The target is the 3'-5' exoribonuclease Rv2179c-like domain-containing protein from Hyphomicrobiales.

Target sequence: MAQDTHAVTHVMVDIETLGTAPGSAILSIGAVAFDPFTEVLGEEAEWHISLHSCTAAGLTMDPSTLLWWLEQSDAARAATFKGRGAGNRLLFVLQEFSGWLSSVRSLYAPRIWAHGASFDPILLDAAYRAVGEKAPWDFRDLRDTRTIFDLAGISSLAEYRCANDVHHSALSDAKVQARAVGDAYRLLGLVKPEVAA

Starting nanobody, numbered sequentially along the chain: QVQLQESGGGLVQPGGSLRLSCAASGFTFSEYSMSWVRQAPGEGREWVSSIRRKTGFAYYADSVKGRFTIARDNVKNTLYLLMDSLKSDDTAVYYCARMAATPGEGESWGQGTQVTVSS

The predicted pose of the binder on its target:
């Protein structure tokens, strides 16, 4: 473990949902801690959420998103929907996710990355509110991969997918995104600050 | 069939300590993340702590961080919660839970063990 006086933890978050608007049911959360300067992936986690617990909390299902899922591969649907209605309760998953974030962070607030900062963290925030909890991040600490990919000239994530990755697994997608952010840092010439020097 | 049996609860004074145990059977214990969840009288269930299967990475609710320690023994198929500096707010039934590892699995729960912190 390297000691770094500027050791802000970066976390990539990806979700699978039954809609694209705040208030949509969240089916899974994938998260991975990473260092964009070294491209090293750290602690990872994935949670599968009971659809029944989402609807009991008042979250909704969007017809267009349901139809989109019907068009996906058998493997993608299995990664999200196998065992219909089973999974961990939404409240517990959100409490666990908060505790996990608290445990992977440094002294400083973590940077929370998403592929579309107006999507994953916003839908998660609505889910937190639906169960009477508060999301464990400040909006100022959100980071959007789309902006840095545009600056770095990254137009496809395909090259960052490993052979074992399952398409539409929230964790696998978060890892792909984290690798791509690390590459974006390298392409843009971003270097980790050296405080002790 | 999955079986989870908690033990080690009891009455303790504020500032005291307890160790909870959870004996697990009916599944490959080392392949599952495990959690402690508690329920105070008249309240909903509140997540306390989890320990991940492969890495053993442990994480905690803010309300218990620094006071509680989760541990697992994959040889004895036993989950532990070491509770120090107990407060009256820690009074609850404590449940051992096996978290879903794959899509479509459900949570599995024990019957719970009562912890009472009173002066």

All structures and binding outcomes here are computational predictions, and none has been measured.

Problem 1. Arg53, in the binder's CDR2, makes no steady contact with the target. Does R53P help predicted binding, hurt it, or make no difference?

Solution. It helps, and R53P is carried forward in the running best. Pro53 makes no steady contact either, so contacts do not explain the gain. Proline restricts the backbone and may steady the loop.

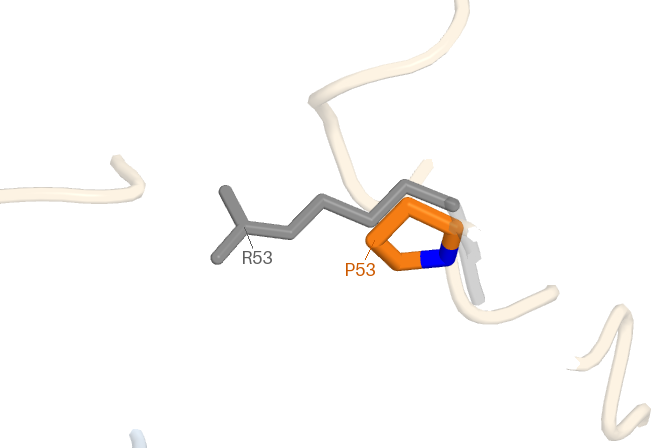
R53P, with the old side chain gray and the new one orange; target residues, blue in close-ups, are too distant to appear here. The close-ups each come from a single predicted structure, whose polar contacts are dashed; only those that persist from model to model count as bonds in the text.

Problem 2. Thr102 in CDR3 grazes the target's His48. With T102S, would the complex be more or less stable?

Solution. It is predicted to be about equally stable, so the running best is unchanged. Ser102 also grazes His48, though binder Pro103 loses contact with target Ala79. Threonine's extra methyl group appears to matter little.

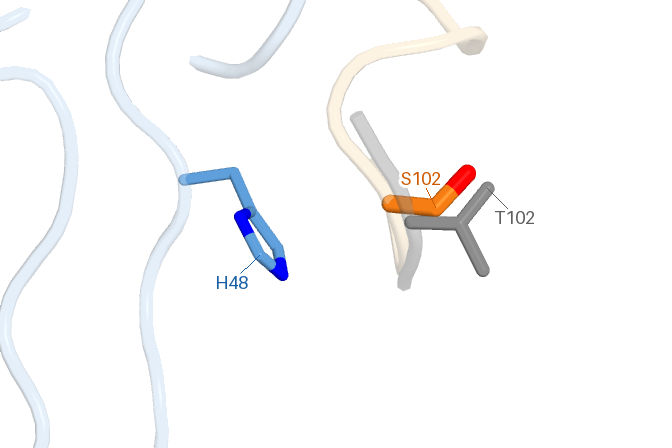
T102S beside the target's His48.

Problem 3. Phe57 in CDR2 rests against the target's Glu43 and the helix residues Trp100, Ser103 and Val104. Does F57S leave affinity intact?

Solution. No, predicted affinity drops sharply, and the substitution is discarded. Ser57 only brushes Glu43, and binder Tyr59 loses its hydrogen bond to target Glu96. Serine is probably too small and polar to cover this largely hydrophobic patch.

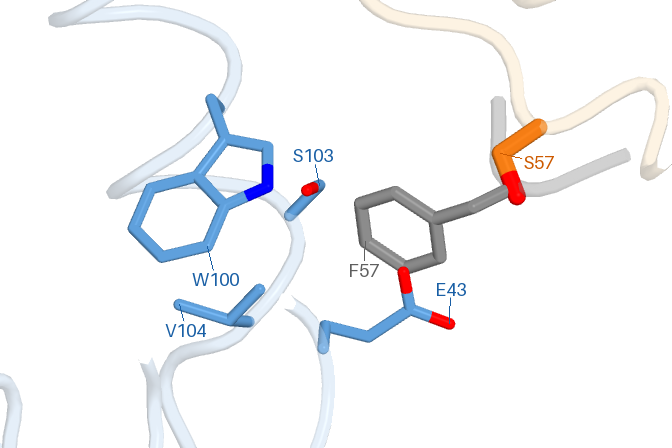
F57S with the target's Glu43, Trp100, Ser103 and Val104.

Problem 4. Glu107 in CDR3 lies against target Asn88, forms a salt bridge with target Arg89 and hydrogen-bonds to that arginine's backbone. Is E107N helpful, harmful or neutral?

Solution. It is very harmful to predicted binding, so Glu107 stays. Asn107 barely reaches target Gly87 and Asn88, both links to Arg89 vanish, and binder Ala100 loses its backbone hydrogen bond to Asn88. A shorter, uncharged side chain seems unable to anchor this target loop.

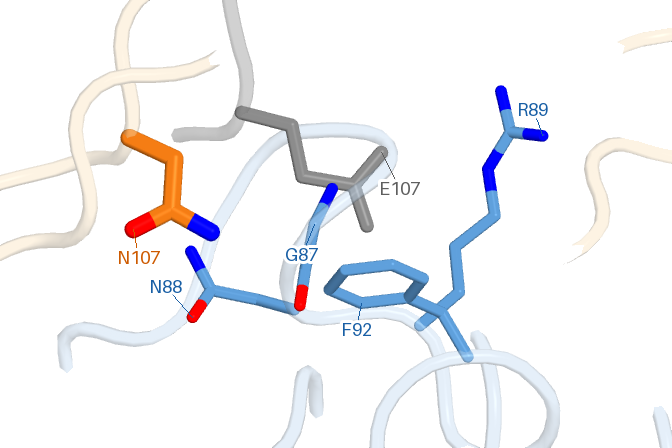
E107N with the target's Gly87, Asn88, Arg89 and Phe92.

Problem 5. Arg52 in CDR2 hydrogen-bonds to the backbone of Glu44, in a target strand. Would R52V make the complex more or less stable?

Solution. Far less stable, by prediction, and Arg52 is kept. The variant cannot be placed on the target with confidence, so its contacts are unknown. Valine's side chain cannot donate a hydrogen bond, which may contribute.

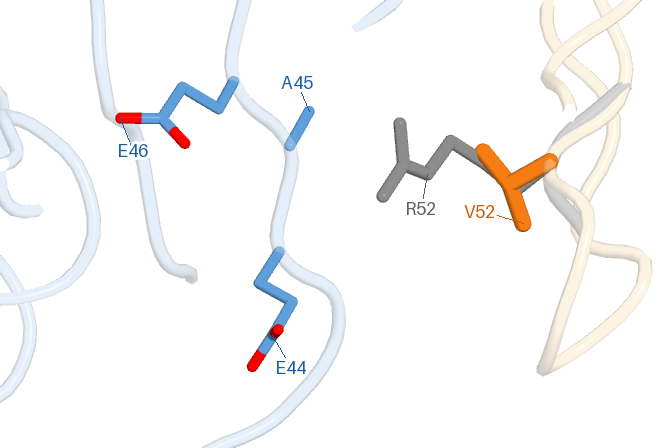
R52V laid onto the earlier design's pose, with the target's Glu44, Ala45 and Glu46.

Problem 6. Binder Phe57 touches the target's acidic Glu43 as well as Trp100, Ser103 and Val104. Is affinity preserved with F57K?

Solution. No, computed affinity falls steeply, and Phe57 remains. Lys57 forms a salt bridge with Glu43 but gives up the helix contacts, while binder Tyr59 switches its hydrogen bond from target Glu96 to Glu43. As with serine, losing the ring's cover of the helix is the likely cost.

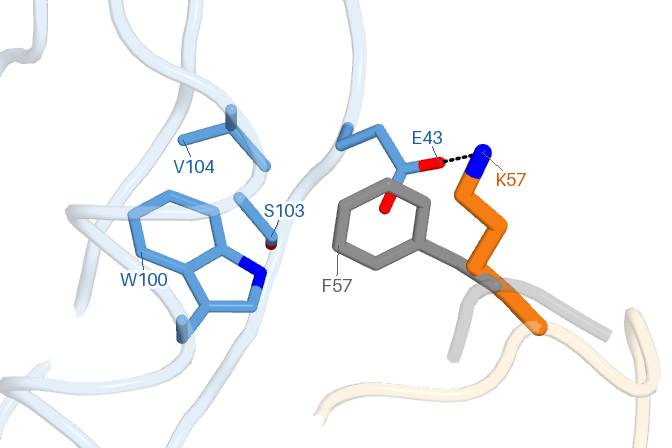
F57K with the target's Glu43, Trp100, Ser103 and Val104.

Problem 7. Gly106 in CDR3 lightly touches the target's Ala86 and Gly87. Does G106T help, hurt or do neither?

Solution. Neither: predicted binding is about the same, and the running best keeps glycine. Thr106 makes the same faint contacts, suggesting that it fits but adds nothing.

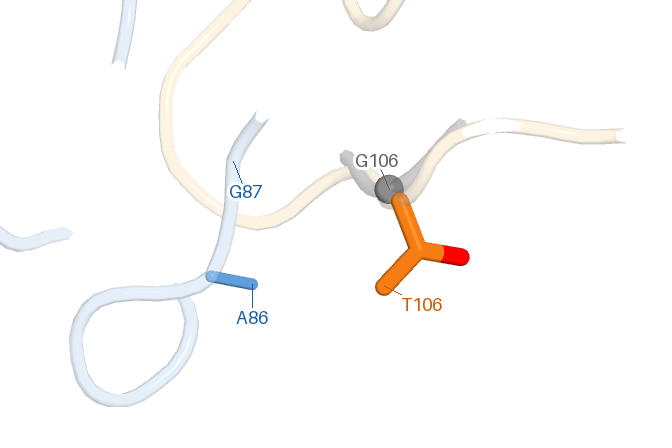
G106T beside the target's Ala86 and Gly87.

Problem 8. Met99 in CDR3 sits against target Asn88. If M99F went into the binder, would the complex be more or less stable?

Solution. The modelled complex is more stable, and M99F joins R53P in the running best. Phe99 keeps the Asn88 contact and also reaches target Phe92. This aromatic packing plausibly outweighs two losses: binder Lys65's hydrogen bond to the backbone of target Ser102, and binder Pro103's contact with target Ala79.

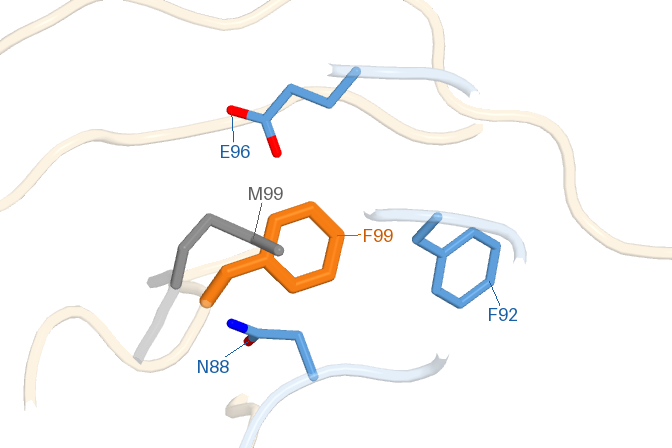
M99F with the target's Asn88, Phe92 and Glu96.

Problem 9. Ala100 in CDR3 touches target Gly87, and its backbone hydrogen-bonds to target Asn88. Does A100L leave affinity intact?

Solution. No, predicted affinity is much lower, so alanine stays. Leu100 retains both interactions and adds packing against Asn88, so the contacts do not account for the loss. The extra bulk may strain the closely paired loops.

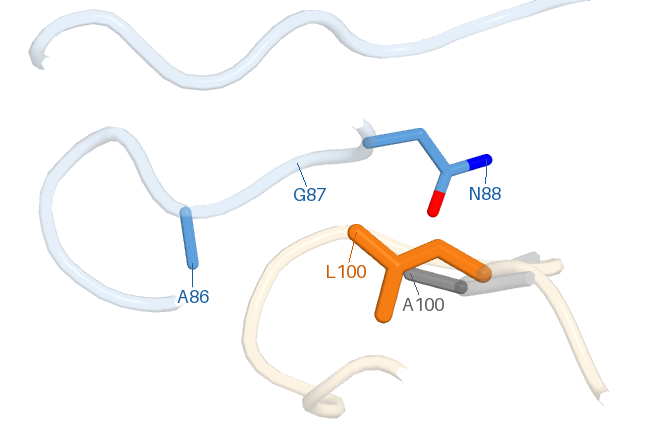
A100L with the target's Ala86, Gly87 and Asn88.

Problem 10. Tyr59 in CDR2 lies across Glu96, Gly99 and Trp100 of the target helix and hydrogen-bonds to Glu96. How does Y59L rate: helpful, harmful or neutral?

Solution. It is predicted to be very harmful and is dropped. Leu59 touches Glu96 and Trp100 but forms no hydrogen bond. Binder Ser50 also loses its bond to Glu96, and binder Phe57 parts from target Trp100 and Val104. Tyrosine may therefore support its neighbors as well as make its own contacts.

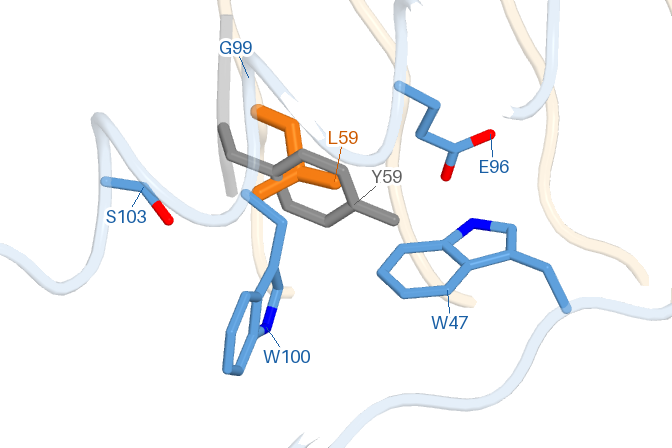
Y59L with the target's Trp47, Glu96, Gly99, Trp100 and Ser103.

Problem 11. Binder Phe99 meets the target's Asn88 and Phe92. Would F99L raise or lower the stability of the complex?

Solution. It lowers predicted stability, and Phe99 is retained. Leu99 only skims target Asn88 and Glu96. Like methionine in the starting design, it fails to pack against Phe92, suggesting that the ring's shape and reach matter beyond hydrophobicity alone.

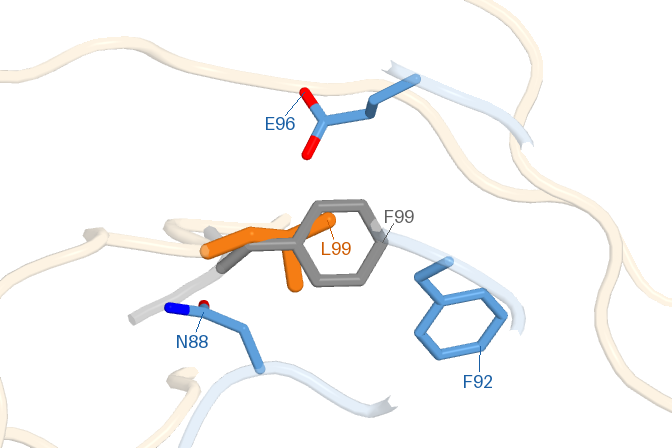
F99L with the target's Asn88, Phe92 and Glu96.

Problem 12. Glu105 in CDR3 shares a backbone-to-backbone hydrogen bond with target Gly87. Is affinity unchanged by E105K?

Solution. No, expected affinity drops greatly, and Glu105 stays. The bond disappears, Lys105 merely grazes target Ala86, and the binder shifts on the target. Reversing the charge near a target loop that carries Lys82 and Arg89 may be responsible, although the contacts show no direct repulsion.

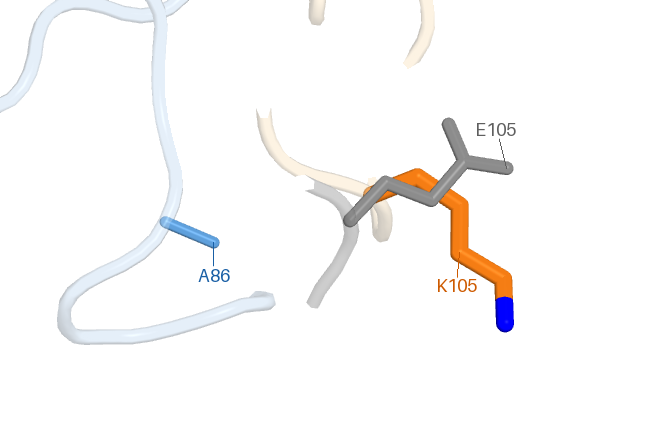
E105K beside the target's Ala86.

Problem 13. Binder Glu107 now rests against both Asn88 and Arg89 of the target, with its salt bridge and hydrogen bond to Arg89 in place. Does E107M help, hurt or make no difference?

Solution. It hurts predicted binding badly and is not kept. Met107 packs against Asn88, Arg89 and also target Phe92, but makes neither polar link. Together with E107N, this suggests that the carboxylate is what counts.

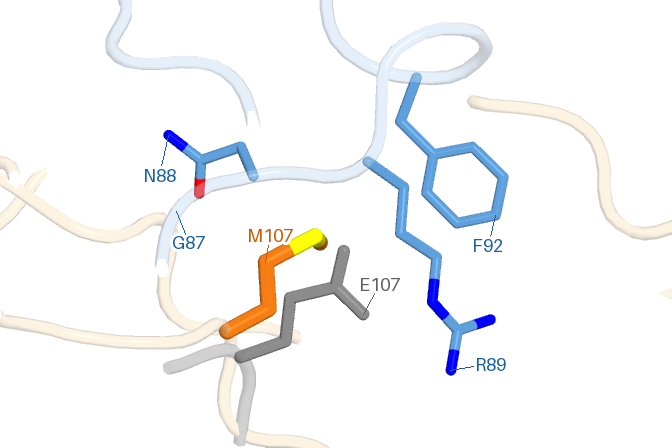
E107M with the target's Gly87, Asn88, Arg89 and Phe92.

Problem 14. The backbone of Gly104 in CDR3 hydrogen-bonds to that of target Lys82. With G104W, would the complex be more or less stable?

Solution. It is computed to be much less stable, so glycine remains. Trp104 leans on target Gly83, but the hydrogen bond is gone. Such a large side chain probably keeps the two backbones apart.

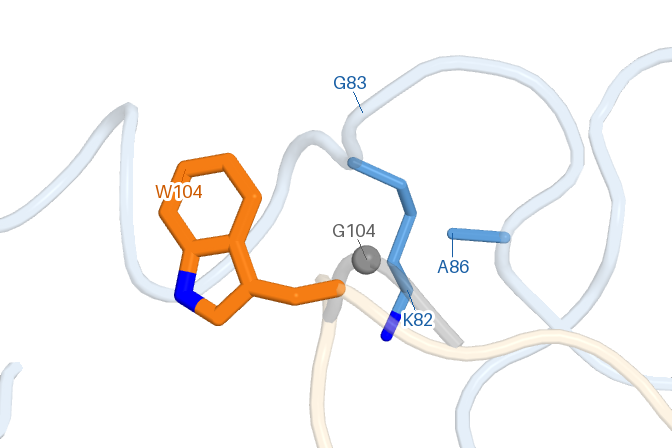
G104W with the target's Lys82, Gly83 and Ala86.

Problem 15. In the running best, binder Gly106 just brushes target Gly87. Does G106I leave affinity intact?

Solution. No, predicted affinity falls a long way, and the substitution is discarded. Ile106 grazes target Ala86, and binder Glu107 loses its packing against target Arg89. Threonine, also branched, was tolerated before M99F was added, so isoleucine's greater size or hydrophobicity is a likelier cause than the loss of glycine itself.

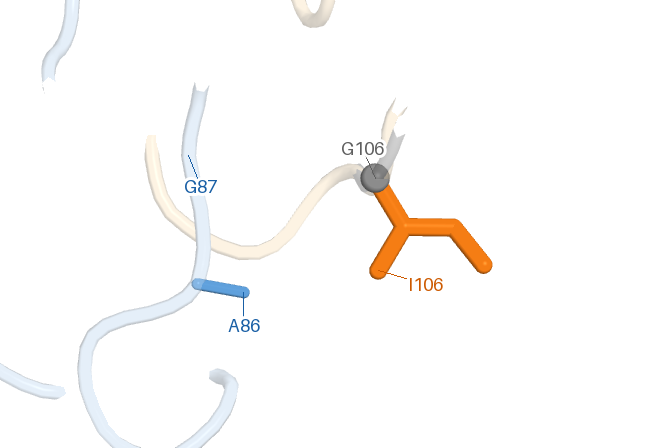
G106I beside the target's Ala86 and Gly87.

Problem 16. Binder Tyr59 still covers target Glu96, Gly99 and Trp100 and hydrogen-bonds to Glu96. Is Y59V helpful, harmful or neutral?

Solution. It harms predicted binding, though less than Y59L did, and Tyr59 stays. Val59 touches Gly99 and Trp100 but loses Glu96. Both aliphatic replacements lack tyrosine's hydrogen bond; valine may cost less because binder Ser50 and Phe57 keep their contacts.

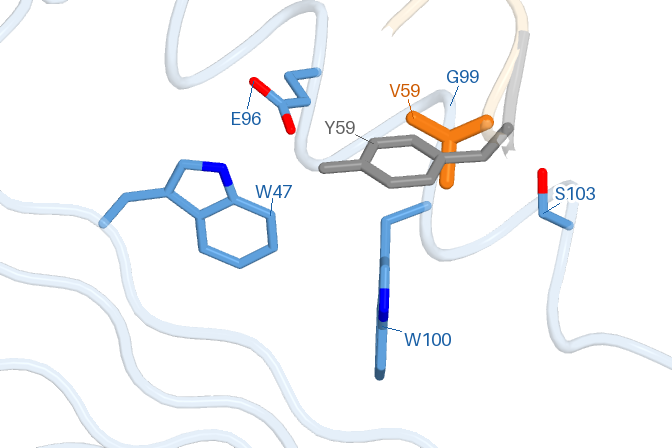
Y59V with the target's Trp47, Glu96, Gly99, Trp100 and Ser103.

The best design overall is R53P/M99F. It is predicted to bind far better than the starting nanobody, and its interface is modelled with confidence.

Final sequence: QVQLQESGGGLVQPGGSLRLSCAASGFTFSEYSMSWVRQAPGEGREWVSSIRPKTGFAYYADSVKGRFTIARDNVKNTLYLLMDSLKSDDTAVYYCARFAATPGEGESWGQGTQVTVSS

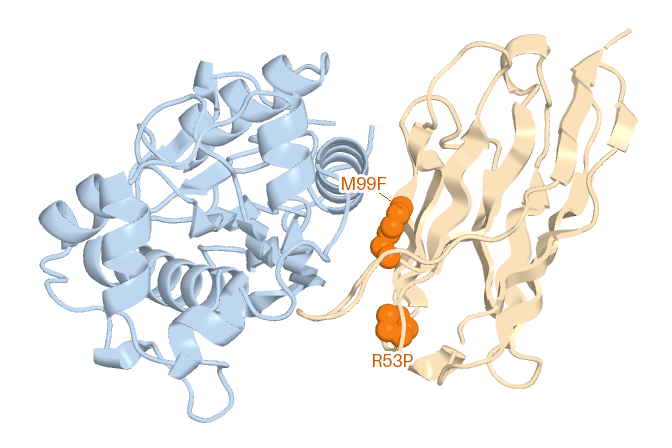
The final complex, with the target pale blue, the binder pale orange and the R53P/M99F side chains as orange spheres.

Against this target, the predictions favor aromatic side chains along the helix that bears Phe92 and Trp100. Binder Phe99 meets target Phe92, binder Phe57 covers target Trp100, Ser103 and Val104, and binder Tyr59 adds a hydrogen bond to target Glu96. The binder's framework residues Val37, Arg45, Trp47 and Trp109 also line this helix, though no trial varies them.

At the target loop from Lys82 to Arg89, the predictions favor an acidic binder Glu107 paired with target Arg89, and backbone hydrogen bonds from binder Ala100, Gly104 and Glu105. In CDR2 they favor proline at 53 and keeping arginine at 52, although neither is a steady contact in the final model.

The binder changes they disfavor are non-aromatic residues at 57, 59 and 99, bulky hydrophobic ones at 100, 104 and 106, lysine at 105, and loss of the negative charge at 107.